The target is a DUF2283 domain-containing protein from Cyanophyceae: MSFQINYDQEVDAAYFRLENETVLDSEEIADGIIVDYNQHNKIVGVELLGVKTINLGNLAVLIPLLPESFKAQIKDFFSLEFKTIEKSTY

The starting binder is a nanobody, numbered sequentially like the target: QVQLVETGGGLVQAGGSLRLSCAASGNTSRVLKTGWFRQAPGKQRELVAAITRLGITDYADSVKGRFTISRDNTKGSVYLQMNSLKPEDTAVYYCAASGRWVLLPGNAYWGRGTQVTVSS

Structure prediction before any mutation:
């Protein structure tokens, strides 16, 4: 199972996705939090818009619903990004 | 909002080439992905190619190796180079742009479209 992560610093948007999957539908489940589904209604992507201003409560509602691979990748991303954001603010 | 204007459509013989251009204006700072859809008479609108601000591209299988999408890094204009055109490529081509990483008809701003006609 191959995973890709992209982050665009200028737009402050992140994309977590399974490789070799086609997205057929997307749902914004909370402000700036989008879930992408394949033809079998399986979660194959998560899109975050406004990462630095994301509502962590809304994100916490999403995490239990995700496959384990997404949970690990998103948690790792925020651990690293928090360090970067705090250094910039500081 | 975002306004998109397509140019470069027209009539061309099979085997020929065309280059489509998409210029965006308005509130474009949050556009992540821009691409091209096409719709032939009696068919559903289908994705042809798309490109992100980071240069990541997607292509429909039917156009791989023949079409190339590109982005002007300075202006953010998006181009579709169409080579080895076939009559089956005849359609109205629409530029579409989205603030999402995945470009779908329901999440996009749309241009008015430009006709491409490939004669046999």
């Amino acid at each position: 199972m191959s995973f890709q992560i992209n982050y665009d610093q200028e737009v402050d948007a992140a994309y977590f996705r399974l490789e070799n999957e086609t997205v057929l539908d997307s749902e914004e489940i909370a402000d700036g939090i989008i879930v992408d589904y394949n033809q079998h209604n399986k979660i194959v992507g998560v899109e975050l818009l406004g990462v630095k201003t994301i509502n962590l409560g809304n994100l916490a509602v999403l995490i239990p619903l995700l496959p384990e691979s997404f949970k690990a990748q998103i948690k790792d991303f925020f651990s690293l990004e928090f360090k970067t954001i705090e250094k910039s603010t500081y | 909002q975002v306004q998109l204007v397509e140019t470069g459509g027209g009539l061309v013989q099979a085997g020929g080439s065309l280059r489509l251009s998409c210029a965006a204006s308005g509130n474009t700072s949050r556009v992540l992905k821009t691409g091209w859809f096409r719709q032939a008479p009696g068919k559903q609108r289908e994705l042809v190619a798309a490109i992100t601000r980071l240069g990541i591209t997607d292509y429909a299988d039917s156009v791989k190796g023949r079409f190339t999408i590109s982005r002007d890094n300075t202006k953010g204009s998006v181009y579709l180079q169409m080579n080895s055109l076939k009559p089956e490529d005849t359609a109205v081509y629409y530029c579409a742009a989205s603030g999402r990483w995945v470009l779908l008809p329901g999440n996009a701003y749309w241009g008015r479209g430009t006709q491409v006609t490939v004669s046999s």

Every structure and binding outcome here is computed rather than measured.

## Mutant 1

Say we engineer W101→F and L104→T into the binder's CDR3. Gain, loss, or no real change in binding?

Result: A predicted loss. W101 lies against target N6, D8, A13, A14, Y15 and E47, and hydrogen-bonds to the A14 backbone. Phenylalanine, smaller and without a ring NH, gives up that bond along with N6 and D8. T104 loses leucine's contact with target D25. Binder R100 trades its salt bridge to target E28 for bridges to D36 and E47 and a hydrogen bond to S26, evidently too little to compensate. The starting design remains the baseline.

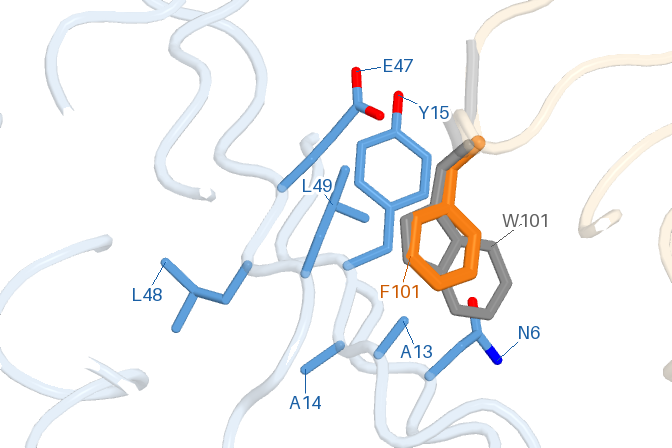
W101→F near target A14, Y15 and E47, with the old side chain gray, the new one orange and target residues blue. These views use one predicted model apiece and draw its polar contacts as dashes; the text follows the consensus of the predictions, so the two can differ.

## Mutant 2

Should we prioritize L54→F, in CDR2, when choosing which binders to make?

Result: No, predicted binding falls sharply. L54 rests against target D8, whereas the mutant cannot be placed reliably on the target. A rigid aromatic ring may fit poorly at this polar spot. We keep leucine.

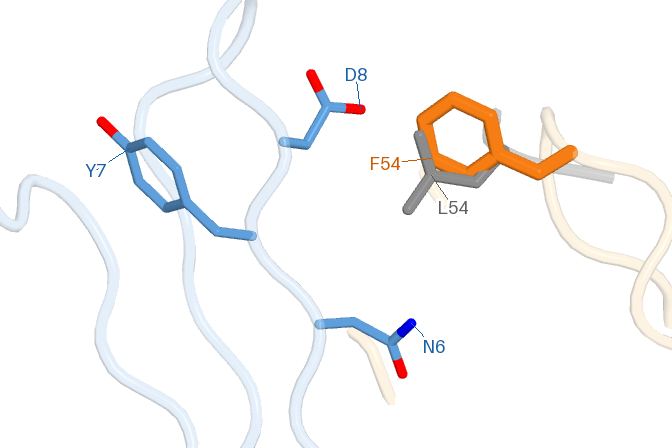
L54→F beside target N6, Y7 and D8.

## Mutant 3

Is binding impaired by R53→H, in CDR2?

Result: Not at all; it is predicted to improve. R53 forms salt bridges with target D8 and E10 and touches V11. Histidine hydrogen-bonds to both acids and lies against all three residues, while binder R100 loses its bridge to target E28. A compact polar ring appears to suit this acidic patch better than a long, flexible cation. H53 enters the baseline.

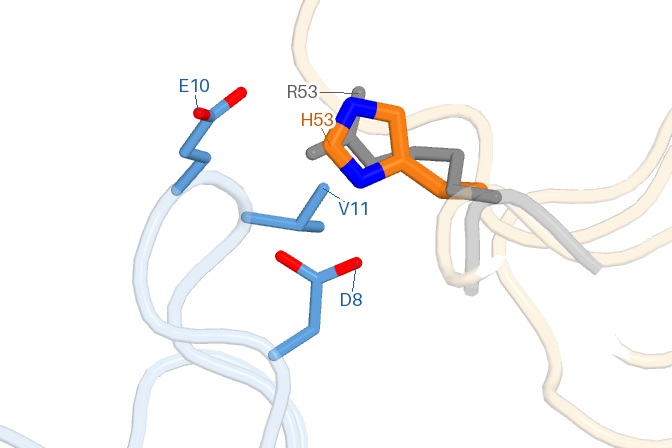
R53→H with target D8, E10 and V11.

## Mutant 4

Which label fits W101→F with L104→S: beneficial, detrimental, or neutral?

Result: Detrimental, by prediction. F101 again loses target N6, D8 and the hydrogen bond to A14, and little S104 no longer holds target D25. Binder R100 picks up target S26, D36 and E47 without rescuing the mutant. The pattern echoes mutant 1, but neither separates the cost at 101 from that at 104. The baseline stands.

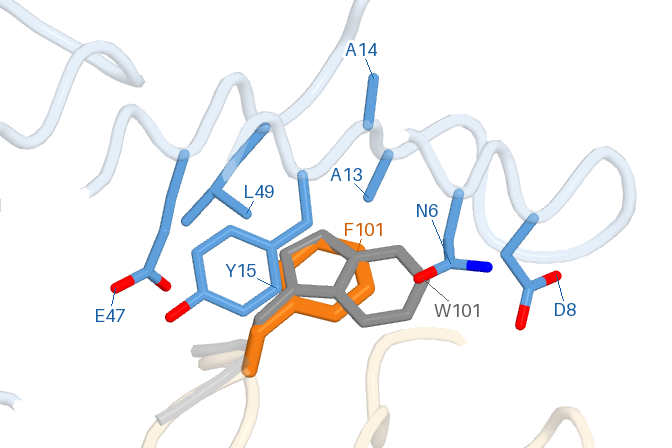
W101→F among target N6, D8, A14, Y15 and E47.

## Mutant 5

Suppose we put L54→Q and T57→A into CDR2. Does binding gain, lose, or stay level?

Result: A predicted gain. Glutamine keeps leucine's contact with target D8 and adds a hydrogen bond to the backbone of Y7, in a target strand. Position 57 has no lasting contact before or after. The new bond is the likelier explanation, though the changes are not tested apart. Both are carried forward.

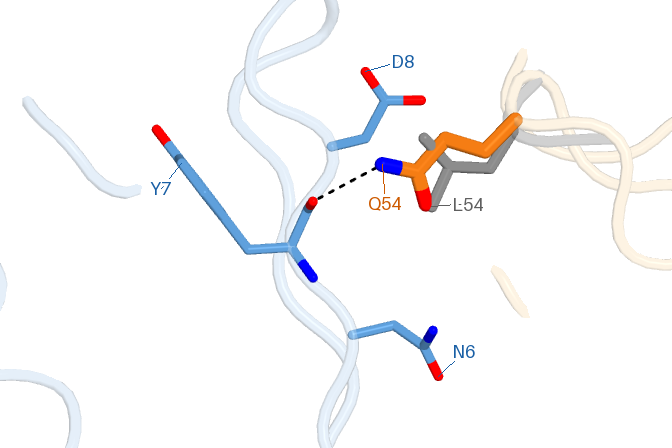
L54→Q next to target N6, Y7 and D8.

## Mutant 6

Does a binder with R30→Y, I56→L and V102→P deserve priority?

Result: No, expected binding drops steeply, and no dependable complex emerges. R30 in CDR1 only grazes target V11, and I56 in CDR2 only grazes N6. V102 in CDR3 sits against target Y15 and V23. Proline there removes a backbone NH and could distort the loop beside W101, making it a plausible suspect. None of the changes is kept.

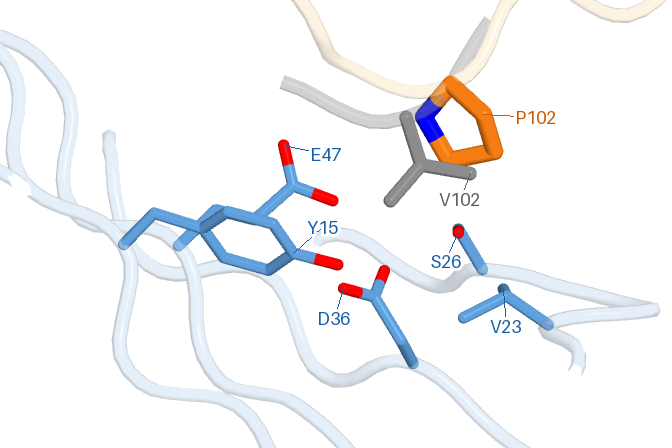
V102→P laid onto the baseline's pose, near target Y15, V23 and E47.

## Mutant 7

Do H53→I, Q54→N and G99→W impair binding?

Result: Yes, severely, in the prediction. Isoleucine still touches target D8 and V11 but cannot hydrogen-bond to D8, and it loses E10. Asparagine, shorter than glutamine, loses the Y7 bond and merely brushes target N6. W99 in CDR3, like glycine, hardly meets target L49. Binder L32 also leaves D8, while R100 gains bonds to target S26, D36 and E47. The lost CDR2 hydrogen bonds probably outweigh those gains, and the baseline holds.

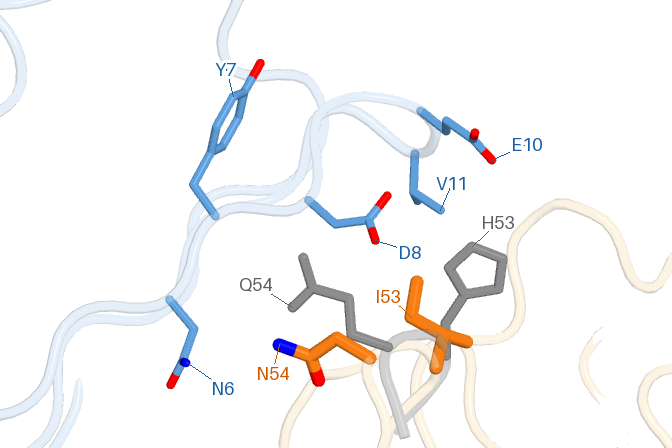
H53→I and Q54→N with target N6, Y7, D8, E10 and V11.

## Mutant 8

Is S29→L, in CDR1, beneficial, detrimental, or neutral?

Result: Strongly detrimental, as modelled. Both serine and leucine only skim target V11, so the contacts do not explain the drop. Serine stays.

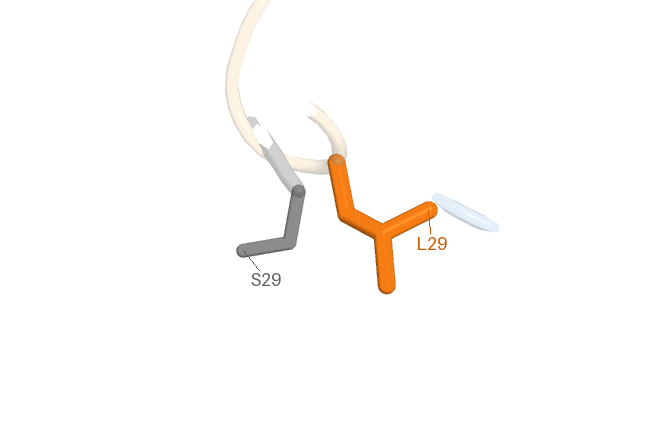
S29→L, with no target residue close enough to be drawn.

## Mutant 9

Say we introduce R30→K, G99→Y and R100→W. Gain, loss, or no real change?

Result: A computed gain. In the baseline, R100 of CDR3 rests only on target I34. Tryptophan keeps that contact and spreads across S26 and E28, so a broad ring seems to use this strand surface better. K30 and Y99 remain as marginal as their predecessors, near target V11 and L49 respectively. W100 is the natural explanation, though no mutant isolates it. All three changes join the baseline.

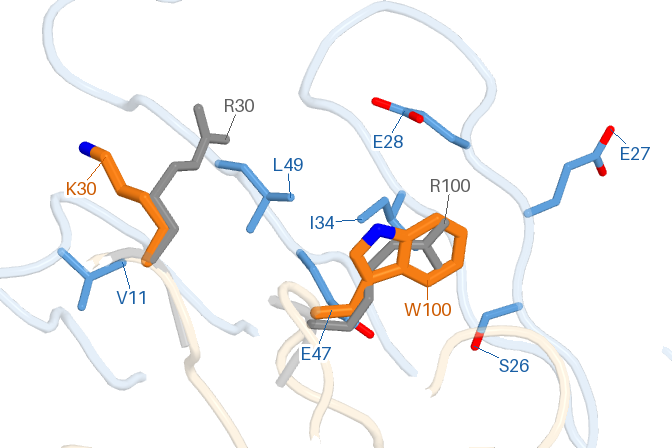
R100→W and R30→K, with target V11, S26, E28 and I34.

## Mutant 10

Would you prioritize a binder carrying L32→Y, W100→D and W101→Y?

Result: No, predicted binding falls a long way, with no trustworthy placement. L32 in CDR1 normally covers the small, nonpolar target residues V11 and A13, where tyrosine may be too bulky. Aspartate at 100 replaces a large ring with a negative charge near target E28. Tyrosine at 101 lacks the indole NH suited to bonding with target A14. Any of these could hurt, and we keep none.

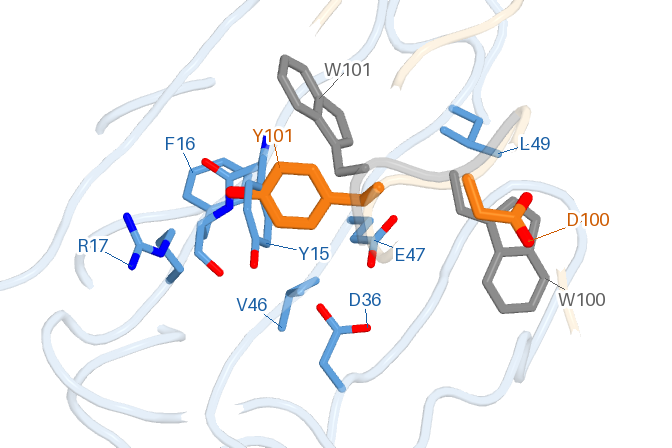
W101→Y and W100→D laid onto the baseline's pose, near target Y15, D36 and E47.

## Mutant 11

Is binding weakened by H53→K, V102→I and L104→A?

Result: Yes, it is expected to be much weaker, and the model finds no convincing arrangement. Lysine removes the ring that lies on target D8, E10 and V11, and alanine probably cannot reach target D25. Isoleucine adds bulk where V102 now fits against target Y15, V23 and E47, with a backbone hydrogen bond to E47. Blame cannot be divided, and the baseline is unchanged.

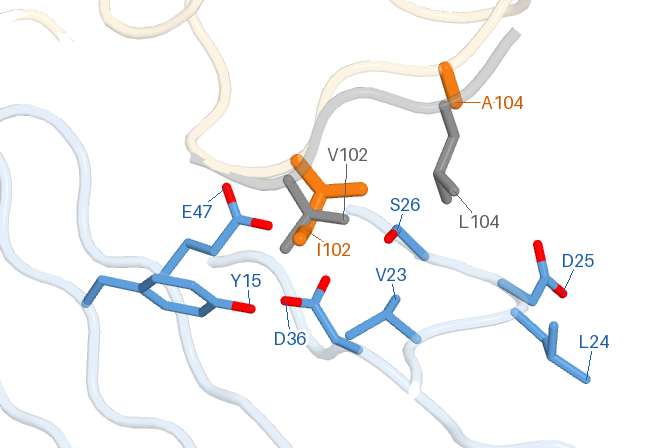
V102→I and L104→A near target Y15, V23, D25 and E47.

## Mutant 12

Choose one label for H53→K with L104→V: beneficial, detrimental, or neutral?

Result: Detrimental, by a wide predicted margin. Lysine forms a salt bridge with target E10 but gives up histidine's hold on D8 and V11. Its neighbour Q54 loses both target Y7 and D8. V104 lets go of target D25 and only brushes V23, L24 and S26. As mutant 3 suggests, complementary charge seems to matter less here than fit. Both changes are dropped.

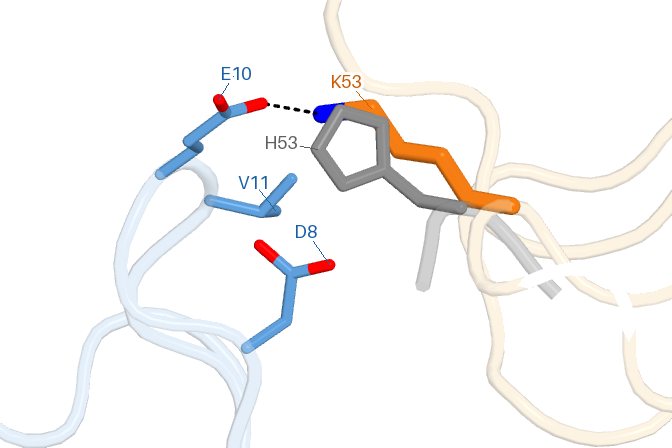
H53→K with target D8, E10 and V11.

## Mutant 13

If we make I56→T, W101→K and L104→R, does binding rise, fall, or hold?

Result: A large predicted fall, leaving the binding mode uncertain. I56 has only a glancing contact with target N6 to lose. Lysine and arginine might seem good partners for target E47 and D25, but they displace the residues resting there. In particular, a thin lysine chain is unlikely to cover target A13, A14 and Y15 as W101 does. We stay with the baseline.

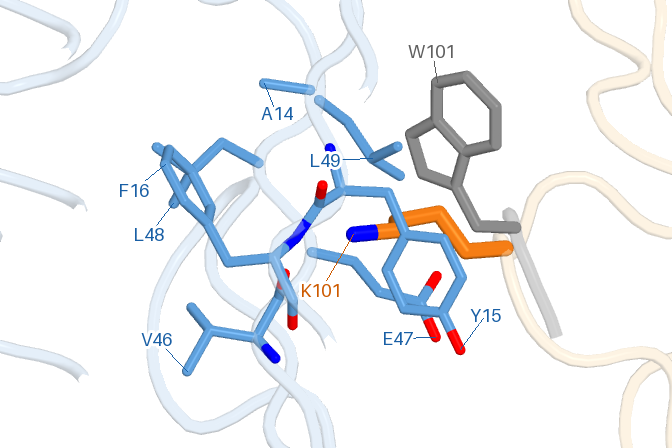
W101→K laid onto the baseline's pose, near target A14, Y15 and E47.

## Mutant 14

Should S29→T move a binder up our list?

Result: No particular reason; predicted binding is about the same. Threonine, like serine, scarcely reaches target V11. Set beside mutant 8, this suggests that position 29 tolerates a small hydroxyl side chain better than a larger greasy one, for reasons the contacts do not reveal. The baseline keeps serine.

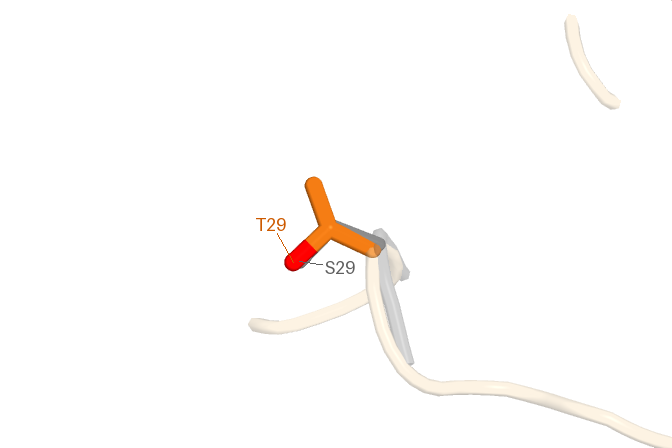
S29→T, with no target residue near enough to be shown.

## Mutant 15

Does binding suffer with H53→W, Q54→H and Y99→M?

Result: Yes, heavily, according to the model, which cannot settle on a complex. Tryptophan may overfill the place where H53 meets target D8, E10 and V11. Histidine at 54 may not reproduce glutamine's bond to the target Y7 backbone, and it recalls the ring tried in mutant 2. Y99 has little contact with target L49 to surrender. Nothing is carried forward.

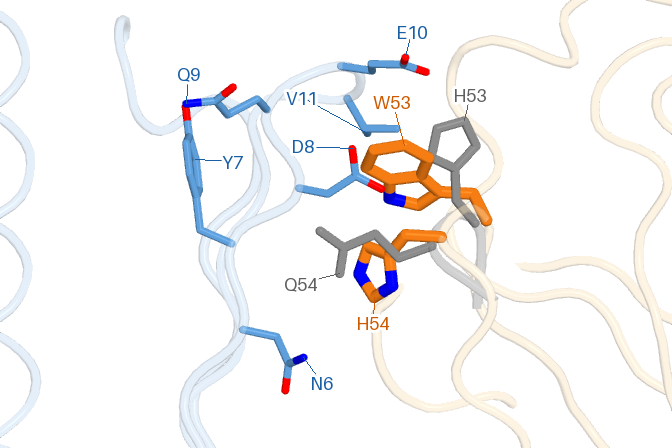
H53→W and Q54→H laid onto the baseline's pose, beside target Y7, D8, E10 and V11.

## Mutant 16

How would you label L32→Y, Y99→L and V102→I: beneficial, detrimental, or neutral?

Result: Highly detrimental in the prediction, with no reliable structure to inspect. Position 99 is peripheral, but the other changes enlarge residues already in close contact: L32 on target V11 and A13, and V102 on target Y15, V23 and E47. Crowding is a reasonable guess. The baseline remains.

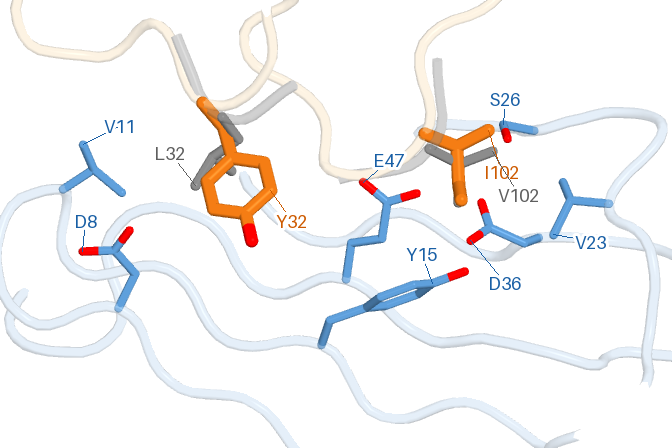
V102→I and L32→Y, with target V11, Y15, V23 and E47.

## Mutant 17

Say we build in L32→M, V102→I and L104→G. Gain, loss, or no real change?

Result: A large computed loss, again without a credible placement. Methionine is nonpolar but lacks the branched shape that leucine sets against target V11 and A13. Glycine removes the side chain touching target D25 and may loosen CDR3. V102→I recurs in mutants that fare badly, but always in company, so its own cost is unknown. We keep the baseline.

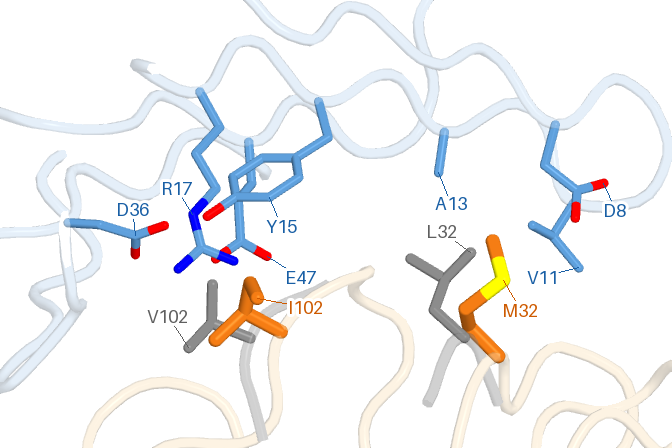
V102→I and L32→M, with target V11, A13, Y15 and E47.

## Mutant 18

Are K30→P and L32→F, both in CDR1, worth prioritizing?

Result: No, predicted binding is far lower. P30 loses lysine's faint touch on target V11, and F32 keeps V11 but loses A13. In CDR2, H53 no longer lies against target D8, and Q54 loses its bond to target Y7, although L104 in CDR3 gains target V23. A stiffer or bulkier CDR1 may shift the neighbouring loop out of position. Neither change is adopted.

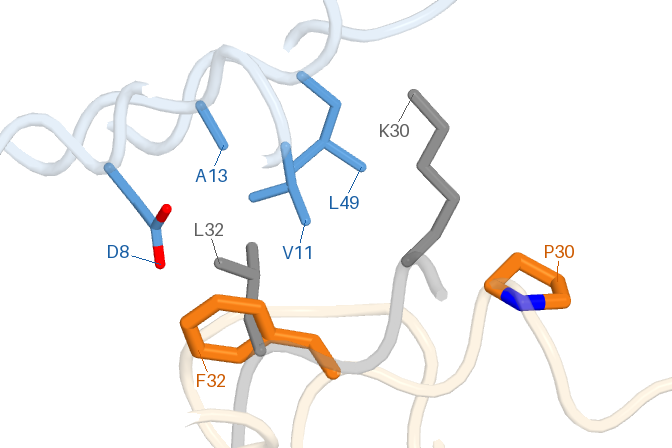
L32→F and K30→P near target D8, V11 and A13.

## What the target asks of a binder

The best design overall is mutant 9, which carries R30→K, R53→H, L54→Q, T57→A, G99→Y and R100→W. Its interface is modelled with confidence, and its predicted binding is far better than that of the start.

Its sequence is: QVQLVETGGGLVQAGGSLRLSCAASGNTSKVLKTGWFRQAPGKQRELVAAITHQGIADYADSVKGRFTISRDNTKGSVYLQMNSLKPEDTAVYYCAASYWWVLLPGNAYWGRGTQVTVSS

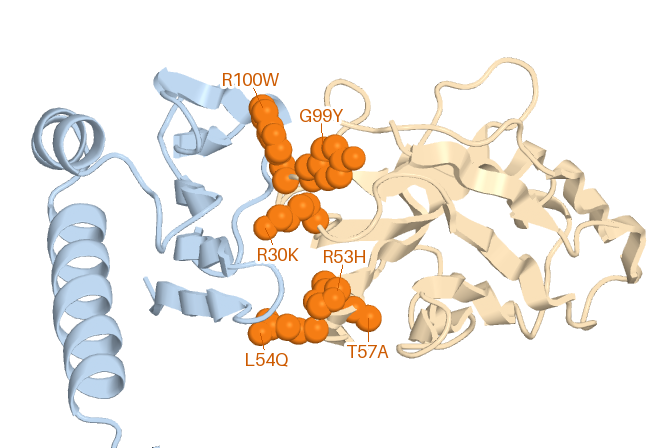
The final complex, with the target pale blue, the binder pale orange and side chains that differ from the start as orange spheres.

In CDR3, the predictions favor tryptophan at 101, covering target N6, D8, A13, Y15 and E47 and bonding to the A14 backbone. Around it they favor a broad aromatic at 100 over target S26, E28 and I34, valine at 102 against Y15, V23 and E47, and leucine at 104 to reach D25.

In CDR2 they favor well-fitted hydrogen-bonding side chains: histidine at 53 for target D8, E10 and V11, and glutamine at 54, long enough to reach the Y7 backbone. In CDR1 they favor leucine at 32 on target V11 and A13, and serine or threonine at 29. Several of these preferences rest on changes made together and are correspondingly tentative.

The predictions argue against phenylalanine at 54 and leucine at 29 and, less directly, against rings at 32, smaller residues at 101 or 104, and proline at 30 or 102. Although this face of the target is rich in acids, added positive charge is no shortcut: the design with the best predicted binding meets them with close packing and hydrogen bonds, and has no salt bridge to the target.